Editing a minibinder against ribosomal protein uL10

The target is large ribosomal subunit protein uL10 from Candidatus Wolfebacteria, or possibly one domain of it.

Target sequence: MKSKKQKSKELTDTRGLFEKAKSLVFVNFSKTPVAKVAELKAGLRNEGGAYKVMKKRLYNILFKEKNLSVDMSQFDNQFAAIFSDKDISNPAGAAFRFAKSLEKDGSDFSLLGGADMETGVVYSAQDISRIGNLPSREILLAQLAGMLNTPMKLLAYTLSEIGKNKS

Starting design, 69 residues: HDEDEDESERRRRRGRPRELELLVEIHELIQKLRERLEENGGEFDEETAEDIMELARLFFELQEVEASQ

Co-folded model of the target and the binder:
């Protein structure tokens, strides 16, 4: 149980993270091996991020200060925030890959949502998972270009089939 | 609001959530198309043609959003 002075210092320190962060991702760390969490924390520090466990009540104070409408009623008590100085896609990708690496460990690690601190946009658990699953922008645009540059033969076949159905 | 504010910065902030949404939709549609073509042995059907046209529409919207940033 933390003292009043320790709670005040924790809030002040976490407020500093909120002021610097461009994005947040919330995760459930239930049944996650401590060694794996340590790896995640170290990787995040190398990329301008931080991993912080704190009670819902303290996060609610900070969300209200930033006018963020984060619904924490669905969060388990074993949750943490990933702070990042990058766009939401970066910490979402890090959390998504970490969650995938744990599928063999019986962990309940999961993505709970996130927030873009610059726009005030709040993301659901589904949204963060979908964003975290994105490939790099370069890979995605190459895949897109490949699909849109369907060979002329294939496009002509498509138009021909559509025309036959217009009787 | 103040018309003298940096319009370029405000446009970037408004467009970022939509840009991410479009990237997610594009990615998922590409995966859907890849899976269907794999299952169909590469056969091209009406549903695949409709999805490719939707992919093109999403790409043009992405270009518009990015151009406005």
């Amino acid at each position: 149980m933390k003292s009043k002075k320790q709670k005040s210092k924790e809030l002040t320190d976490t407020r500093g993270l909120f002021e610097k962060a461009k994005s947040l991702v919330f995760v459930n760390f239930s049944k996650t091996p401590v060694a794996k969490v340590a790896e995640l924390k170290a990787g995040l520090r190398n990329e301008g991020g931080a991993y912080k466990v704190m009670k819902k009540r303290l996060y609610n104070i900070l969300f209200k200060e930033k006018n963020l409408s984060v619904d924490m009623s669905q969060f388990d008590n074993q949750f943490a925030a990933i702070f990042s100085d990058k766009d939401i896609s970066n910490p979402a990708g890090a959390a998504f890959r970490f969650a995938k690496s744990l599928e063999k460990d019986g962990s309940d690690f999961s993505l709970l949502g996130g927030a873009d601190m610059e726009t005030g946009v709040v993301y659901s658990a589904q949204d963060i998972s979908r964003i975290g699953n994105l490939p790099s922008r370069e890979i995605l645009l190459a895949q897109l270009a490949g699909m849109l540059n369907t060979p002329m033969k294939l496009l002509a076949y498509t138009l021909s089939e559509i025309g036959k159905n217009k009787s | 609001h103040d018309e003298d504010e940096d319009e370029s910065e405000r446009r970037r902030r408004r467009g970022r959530p939509r840009e991410l949404e479009l990237l997610v939709e594009i990615h998922e549609l590409i995966q859907k198309l890849r899976e269907r073509l794999e299952e169909n042995g590469g056969e091209f059907d009406e549903e695949t043609a409709e999805d490719i046209m939707e992919l093109a529409r999403l790409f043009f919207e992405l270009q518009e959003v990015e151009a406005s940033q």

All structures and changes in binding here come from computation rather than measurement.

The binder has two helices. The first lays Leu23, Val24, Ile26, His27, Ile30 and Leu33 along the target from Arg130 to Met147. The second sets Leu55 and Phe59 against target Leu144 and Leu148. Binder Glu19 and Glu66 form salt bridges with target Arg137, and binder Glu28 forms one with target Arg130.

Round 1. L23F, V24K and H27I in the binder are predicted to weaken binding greatly. Beforehand, all three positions meet target Leu134, with Val24 also against target Arg130 and Ile131. The variant cannot be placed reliably, so its contacts are unknown. Phenylalanine may crowd the site, or lysine may be repelled by Arg130, but the effects cannot be separated. The starting design stays.

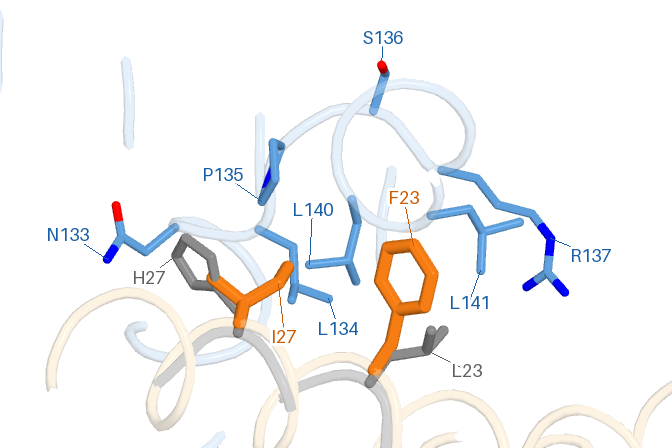
H27I and L23F, overlaid on the earlier design's pose near target Leu134, Pro135 and Leu140, with old side chains gray, new ones orange and target residues blue. Here and below, any dashes link polar atoms that lie close in one sampled model; some don't hold up in repeat predictions, and the text doesn't count them.

Round 2. Within the binder, the H27Y and R34K changes increase predicted affinity. Tyr27 keeps the histidine's contacts with target Asn133, Leu134, Pro135 and Leu140, while position 34 moves from target Gln143 to Met147. Lysine's aliphatic stem may suit the methionine, though neither edit can take the credit alone. Both are carried forward.

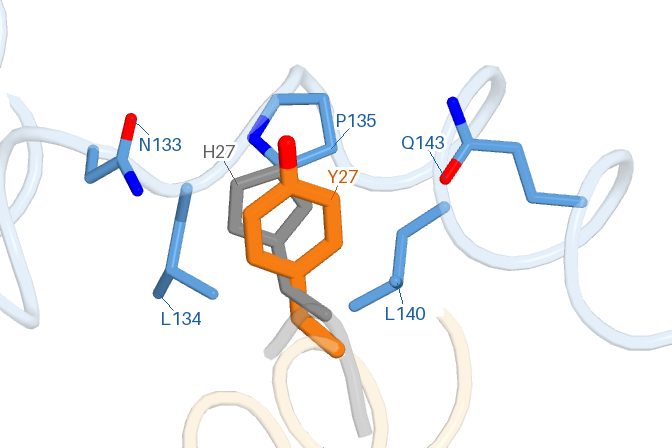
H27Y beside target Asn133, Leu134, Pro135 and Leu140.

Round 3. What R16K produces is essentially unaltered predicted binding. In the best design so far, Arg16 forms a salt bridge with target Asp87, which the shorter lysine only grazes. The bridge may contribute little, at least while the positive charge remains. Arg16 stays.

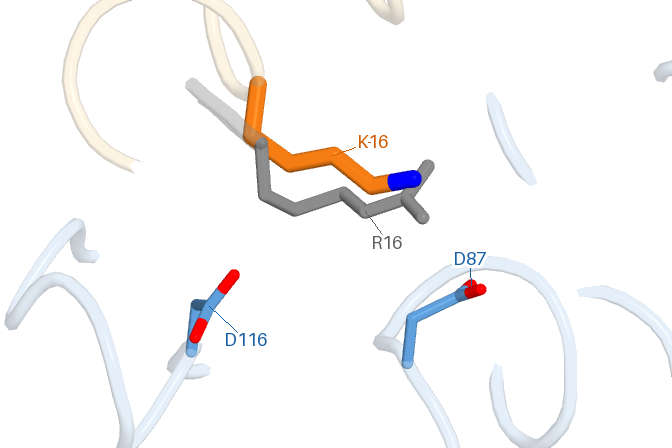
R16K near target Asp87 and Asp116.

Round 4. R16T and L23I sharply weaken modelled binding. The original residues meet target Asp87 through Arg16, and target Leu134 and Leu140 through Leu23; the variant has no dependable placement. Both replacements branch close to the backbone, which could strain the helix or its fit. Neither is kept.

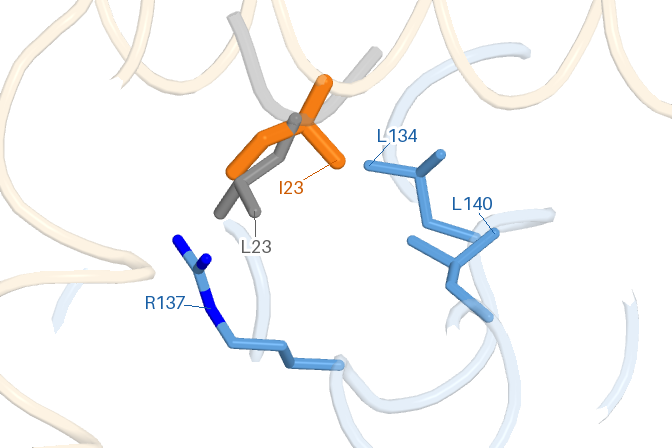
L23I beside target Leu134, Arg137 and Leu140.

Round 5. The P17I change increases the binder's predicted affinity. Proline only brushes target Thr119 and Val121, whereas isoleucine rests against both. The larger hydrophobic side chain probably covers this patch better, and removing proline may also steady the helix. Ile17 joins the best design so far.

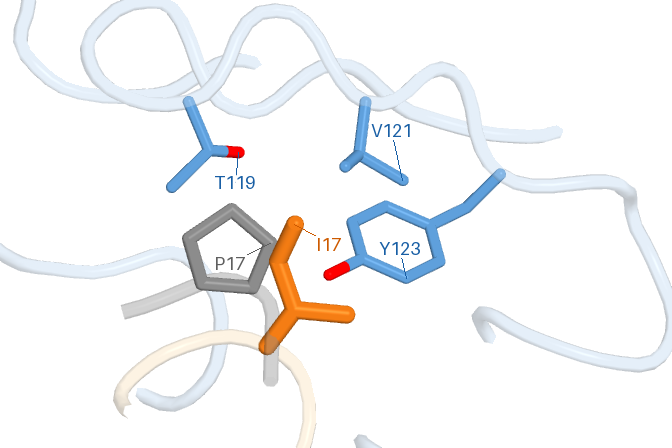
P17I beside target Thr119, Val121 and Tyr123.

Round 6. What I30V and F59L produce is much weaker computed binding. Val30 retains target Leu144 and Met147 but loses Gln143, and Leu59 scarcely reaches the Leu144 that phenylalanine met. Binder Leu23 loses target Leu140 and binder Leu55 loses Met147, although hydrogen bonds to target Glu118 and Gln143 appear elsewhere. Shortening position 30 may loosen the hydrophobic center, but that edit is not isolated. Both are dropped.

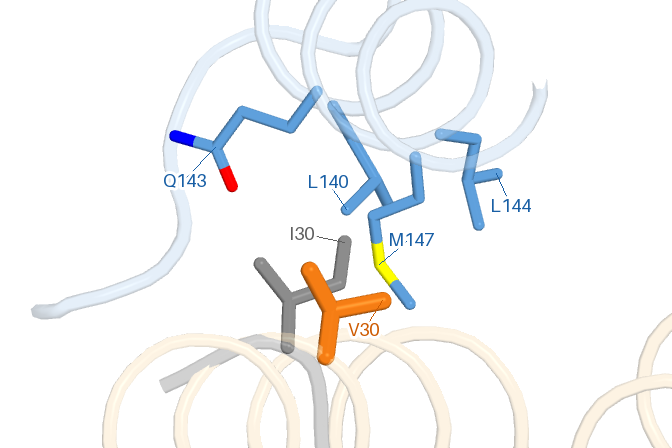
I30V among target Leu140, Gln143, Leu144 and Met147.

Round 7. L23K and A49S are predicted to weaken binding severely. Lys23 keeps target Leu134 but loses Leu140, and binder Val24 and Ile30 slip off target Ile131 and Leu144 respectively. Position 49 has no lasting contact before or after, so a charge in the leucine patch is the likelier cause. Neither edit is retained.

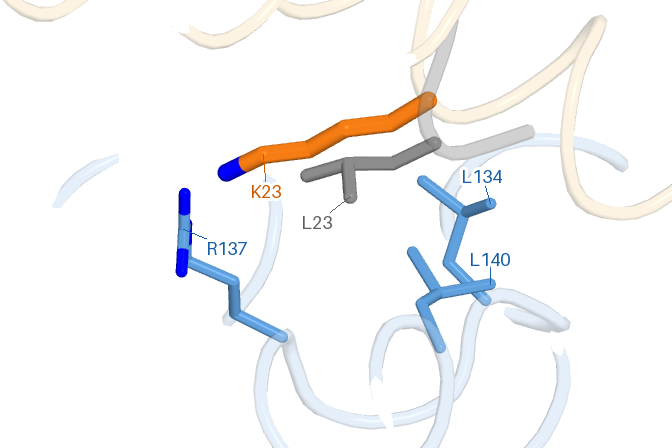
L23K beside target Leu134, Arg137 and Leu140.

Round 8. Within the binder, the F44P change does not appreciably alter predicted affinity. In the loop between the helices, proline leans on target Leu154 as phenylalanine does, suggesting that an aromatic ring is unnecessary. Phe44 stays.

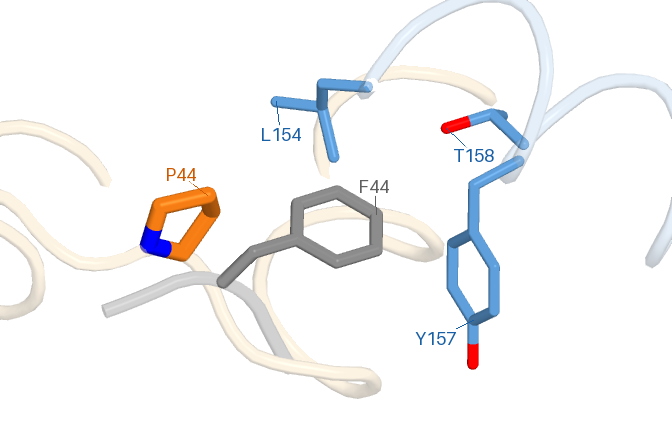
F44P near target Leu154, Tyr157 and Thr158.

Round 9. What L55Y produces is far weaker predicted binding. Leu55 nestles among target Leu144, Met147 and Leu148, and with tyrosine no convincing complex emerges. A bulky ring with a polar tip probably fits this nonpolar site poorly. Leu55 stays.

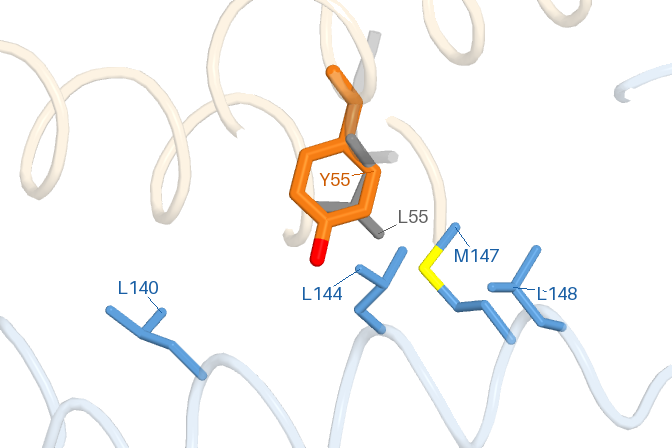
L55Y among target Leu144, Met147 and Leu148.

Round 10. R16F in the binder greatly weakens computed binding. Arg16 now only skims target Glu118 and Thr119, yet the phenylalanine variant cannot be positioned with any certainty. Such light contacts do not explain the loss. The edit is discarded.

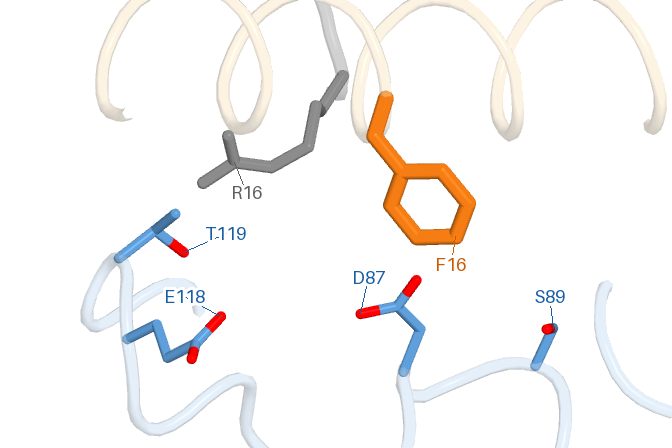
R16F near target Asp87, Ser89, Glu118 and Thr119.

Round 11. The F44Y change leaves predicted affinity about the same. The ring's contact shifts from target Leu154 to Pro151, again suggesting a permissive loop position. The best design so far is unchanged.

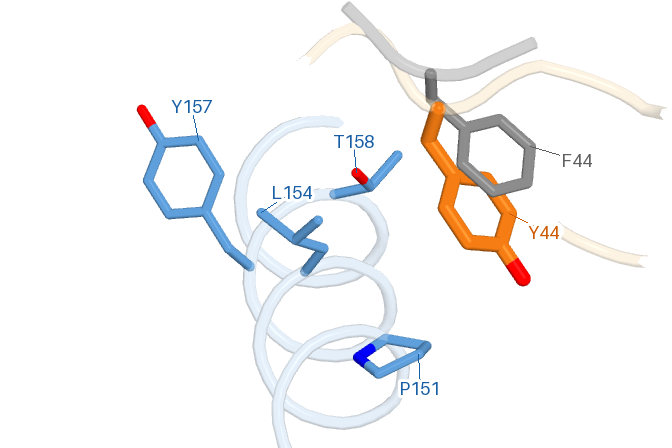
F44Y near target Pro151, Leu154 and Tyr157.

Round 12. What Y27H produces is largely unaltered modelled binding. Histidine keeps target Leu134, Pro135 and Leu140, giving up Asn133, so either ring seems adequate. This hints that R34K mattered in round 2, though the design has since changed. Tyr27 stays.

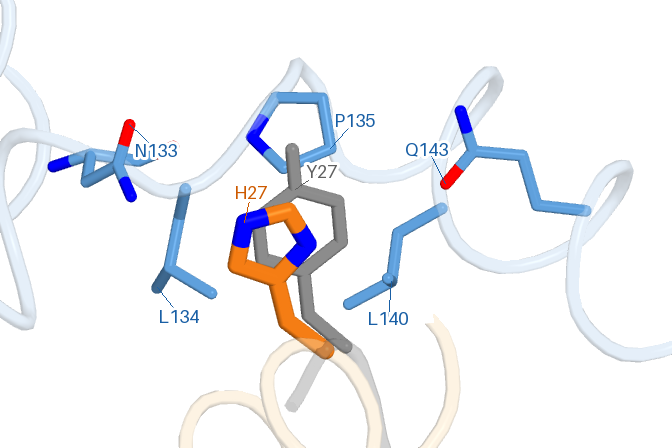
Y27H beside target Asn133, Leu134, Pro135 and Leu140.

Round 13. E28W and E50D are predicted to weaken binding drastically. Glu28 pairs with target Arg130, while Glu50 has no persistent partner on the target. How the variant would sit is unresolved, but removing the charge pair is a plausible cause. Both edits are dropped.

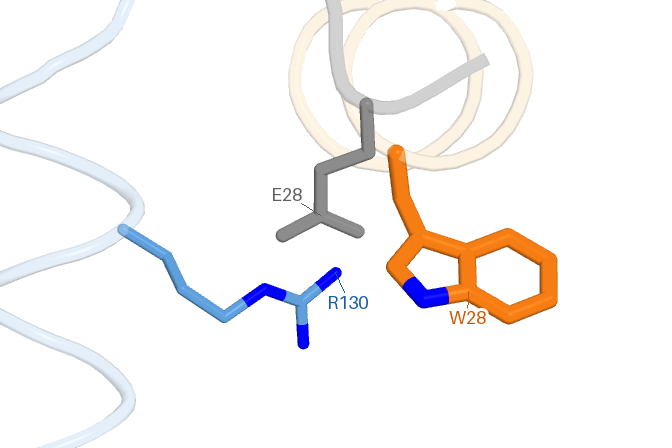
E28W beside target Arg130.

Round 14. Within the binder, the E28Q change greatly decreases predicted affinity. The salt bridge to target Arg130 fades to a glancing contact. Binder Leu20 also loses target Ile131, while binder Arg13 gains contact with target Glu118. Glutamine is nearly glutamate's size but neutral, so the charge appears to be what matters. Glu28 stays.

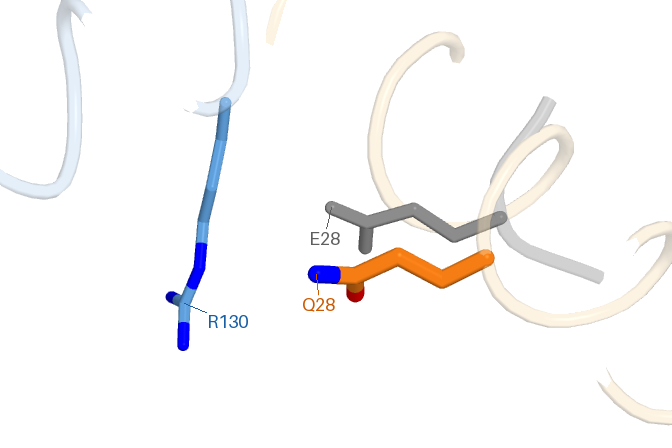
E28Q beside target Arg130.

Round 15. What A49I produces is about the same predicted binding. Neither side chain holds a contact with the target, so the added hydrophobic bulk apparently goes unused. Ala49 stays.

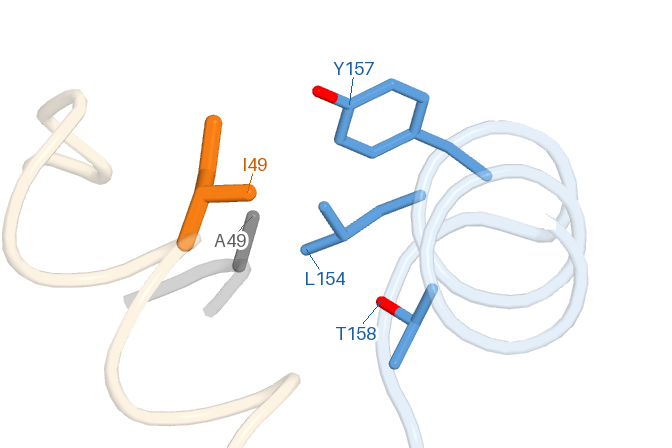
A49I with target Leu154, Tyr157 and Thr158.

Round 16. S8D, L20Q and F59A strengthen predicted binding. Position 8 makes no stable contact either way. Gln20 keeps target Ile131 but loses Tyr123, Ala59 still meets target Leu144, and binder Leu23 loses target Leu134. These contacts do not account for the gain, and no single edit can be credited. Tolerance of alanine at 59 does point toward I30V as the trouble in round 6. All three edits are carried forward.

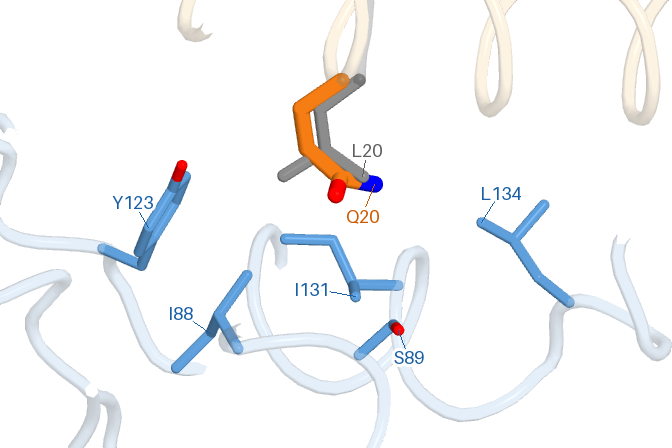
L20Q among target Tyr123, Ile131 and Leu134.

Round 17. Within the binder, the L23I, I26L and A56G changes sharply decrease computed affinity. Position 23 trades target Leu140 for Leu134, position 26 nearly loses target Leu144, and position 56 remains at the fringe of target Leu148. New contacts elsewhere with target Gln143, Met147 and Thr150 do not appear to compensate. Altered branching may spoil the fit, or glycine may destabilize the second helix. None is kept.

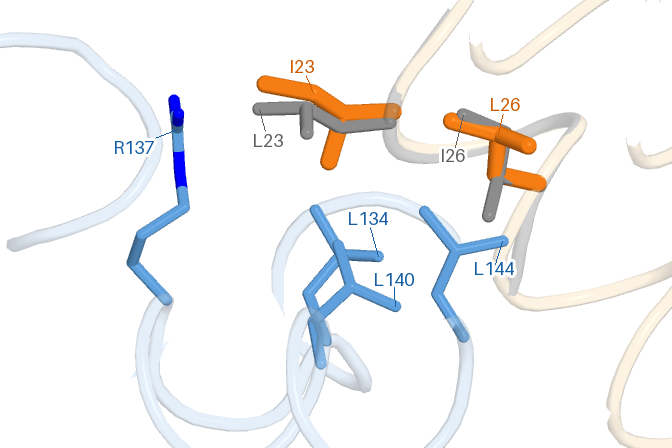
L23I and I26L near target Leu134, Leu140 and Leu144.

The best design overall comes from round 16. It carries S8D, P17I, L20Q, H27Y, R34K and F59A, and is predicted to bind far better than the start, with a confidently modelled interface.

Final sequence: HDEDEDEDERRRRRGRIREQELLVEIYELIQKLKERLEENGGEFDEETAEDIMELARLAFELQEVEASQ

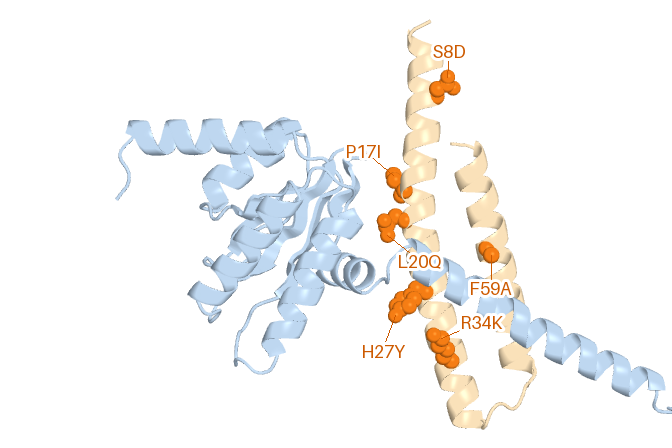
The final complex, with the target pale blue, the binder pale orange and side chains that differ from the start as orange spheres.

For this target, the predictions favor a closely fitted aliphatic face, with binder Leu23, Ile26, Ile30 and Leu55 covering target Leu140, Leu144, Met147 and Leu148. The evidence is direct for Leu55, while the other three are changed only alongside further edits. They also favor a negative charge at binder position 28 opposite target Arg130, a hydrophobic isoleucine at 17 against target Thr119 and Val121, and a tyrosine or histidine ring at 27 beside target Pro135. Binder Lys34 lies against target Met147, and binder Glu19 and Glu66 pair with target Arg137, though none of these is tested alone. Binder positions 44 and 49 appear tolerant, and 59 need not be large.

The predictions disfavor neutralizing Glu28 and placing tyrosine at 55 or phenylalanine at 16, where arginine and lysine both serve. Every combination that replaces Leu23 also fares much worse, so even conservative swaps in the hydrophobic center call for caution.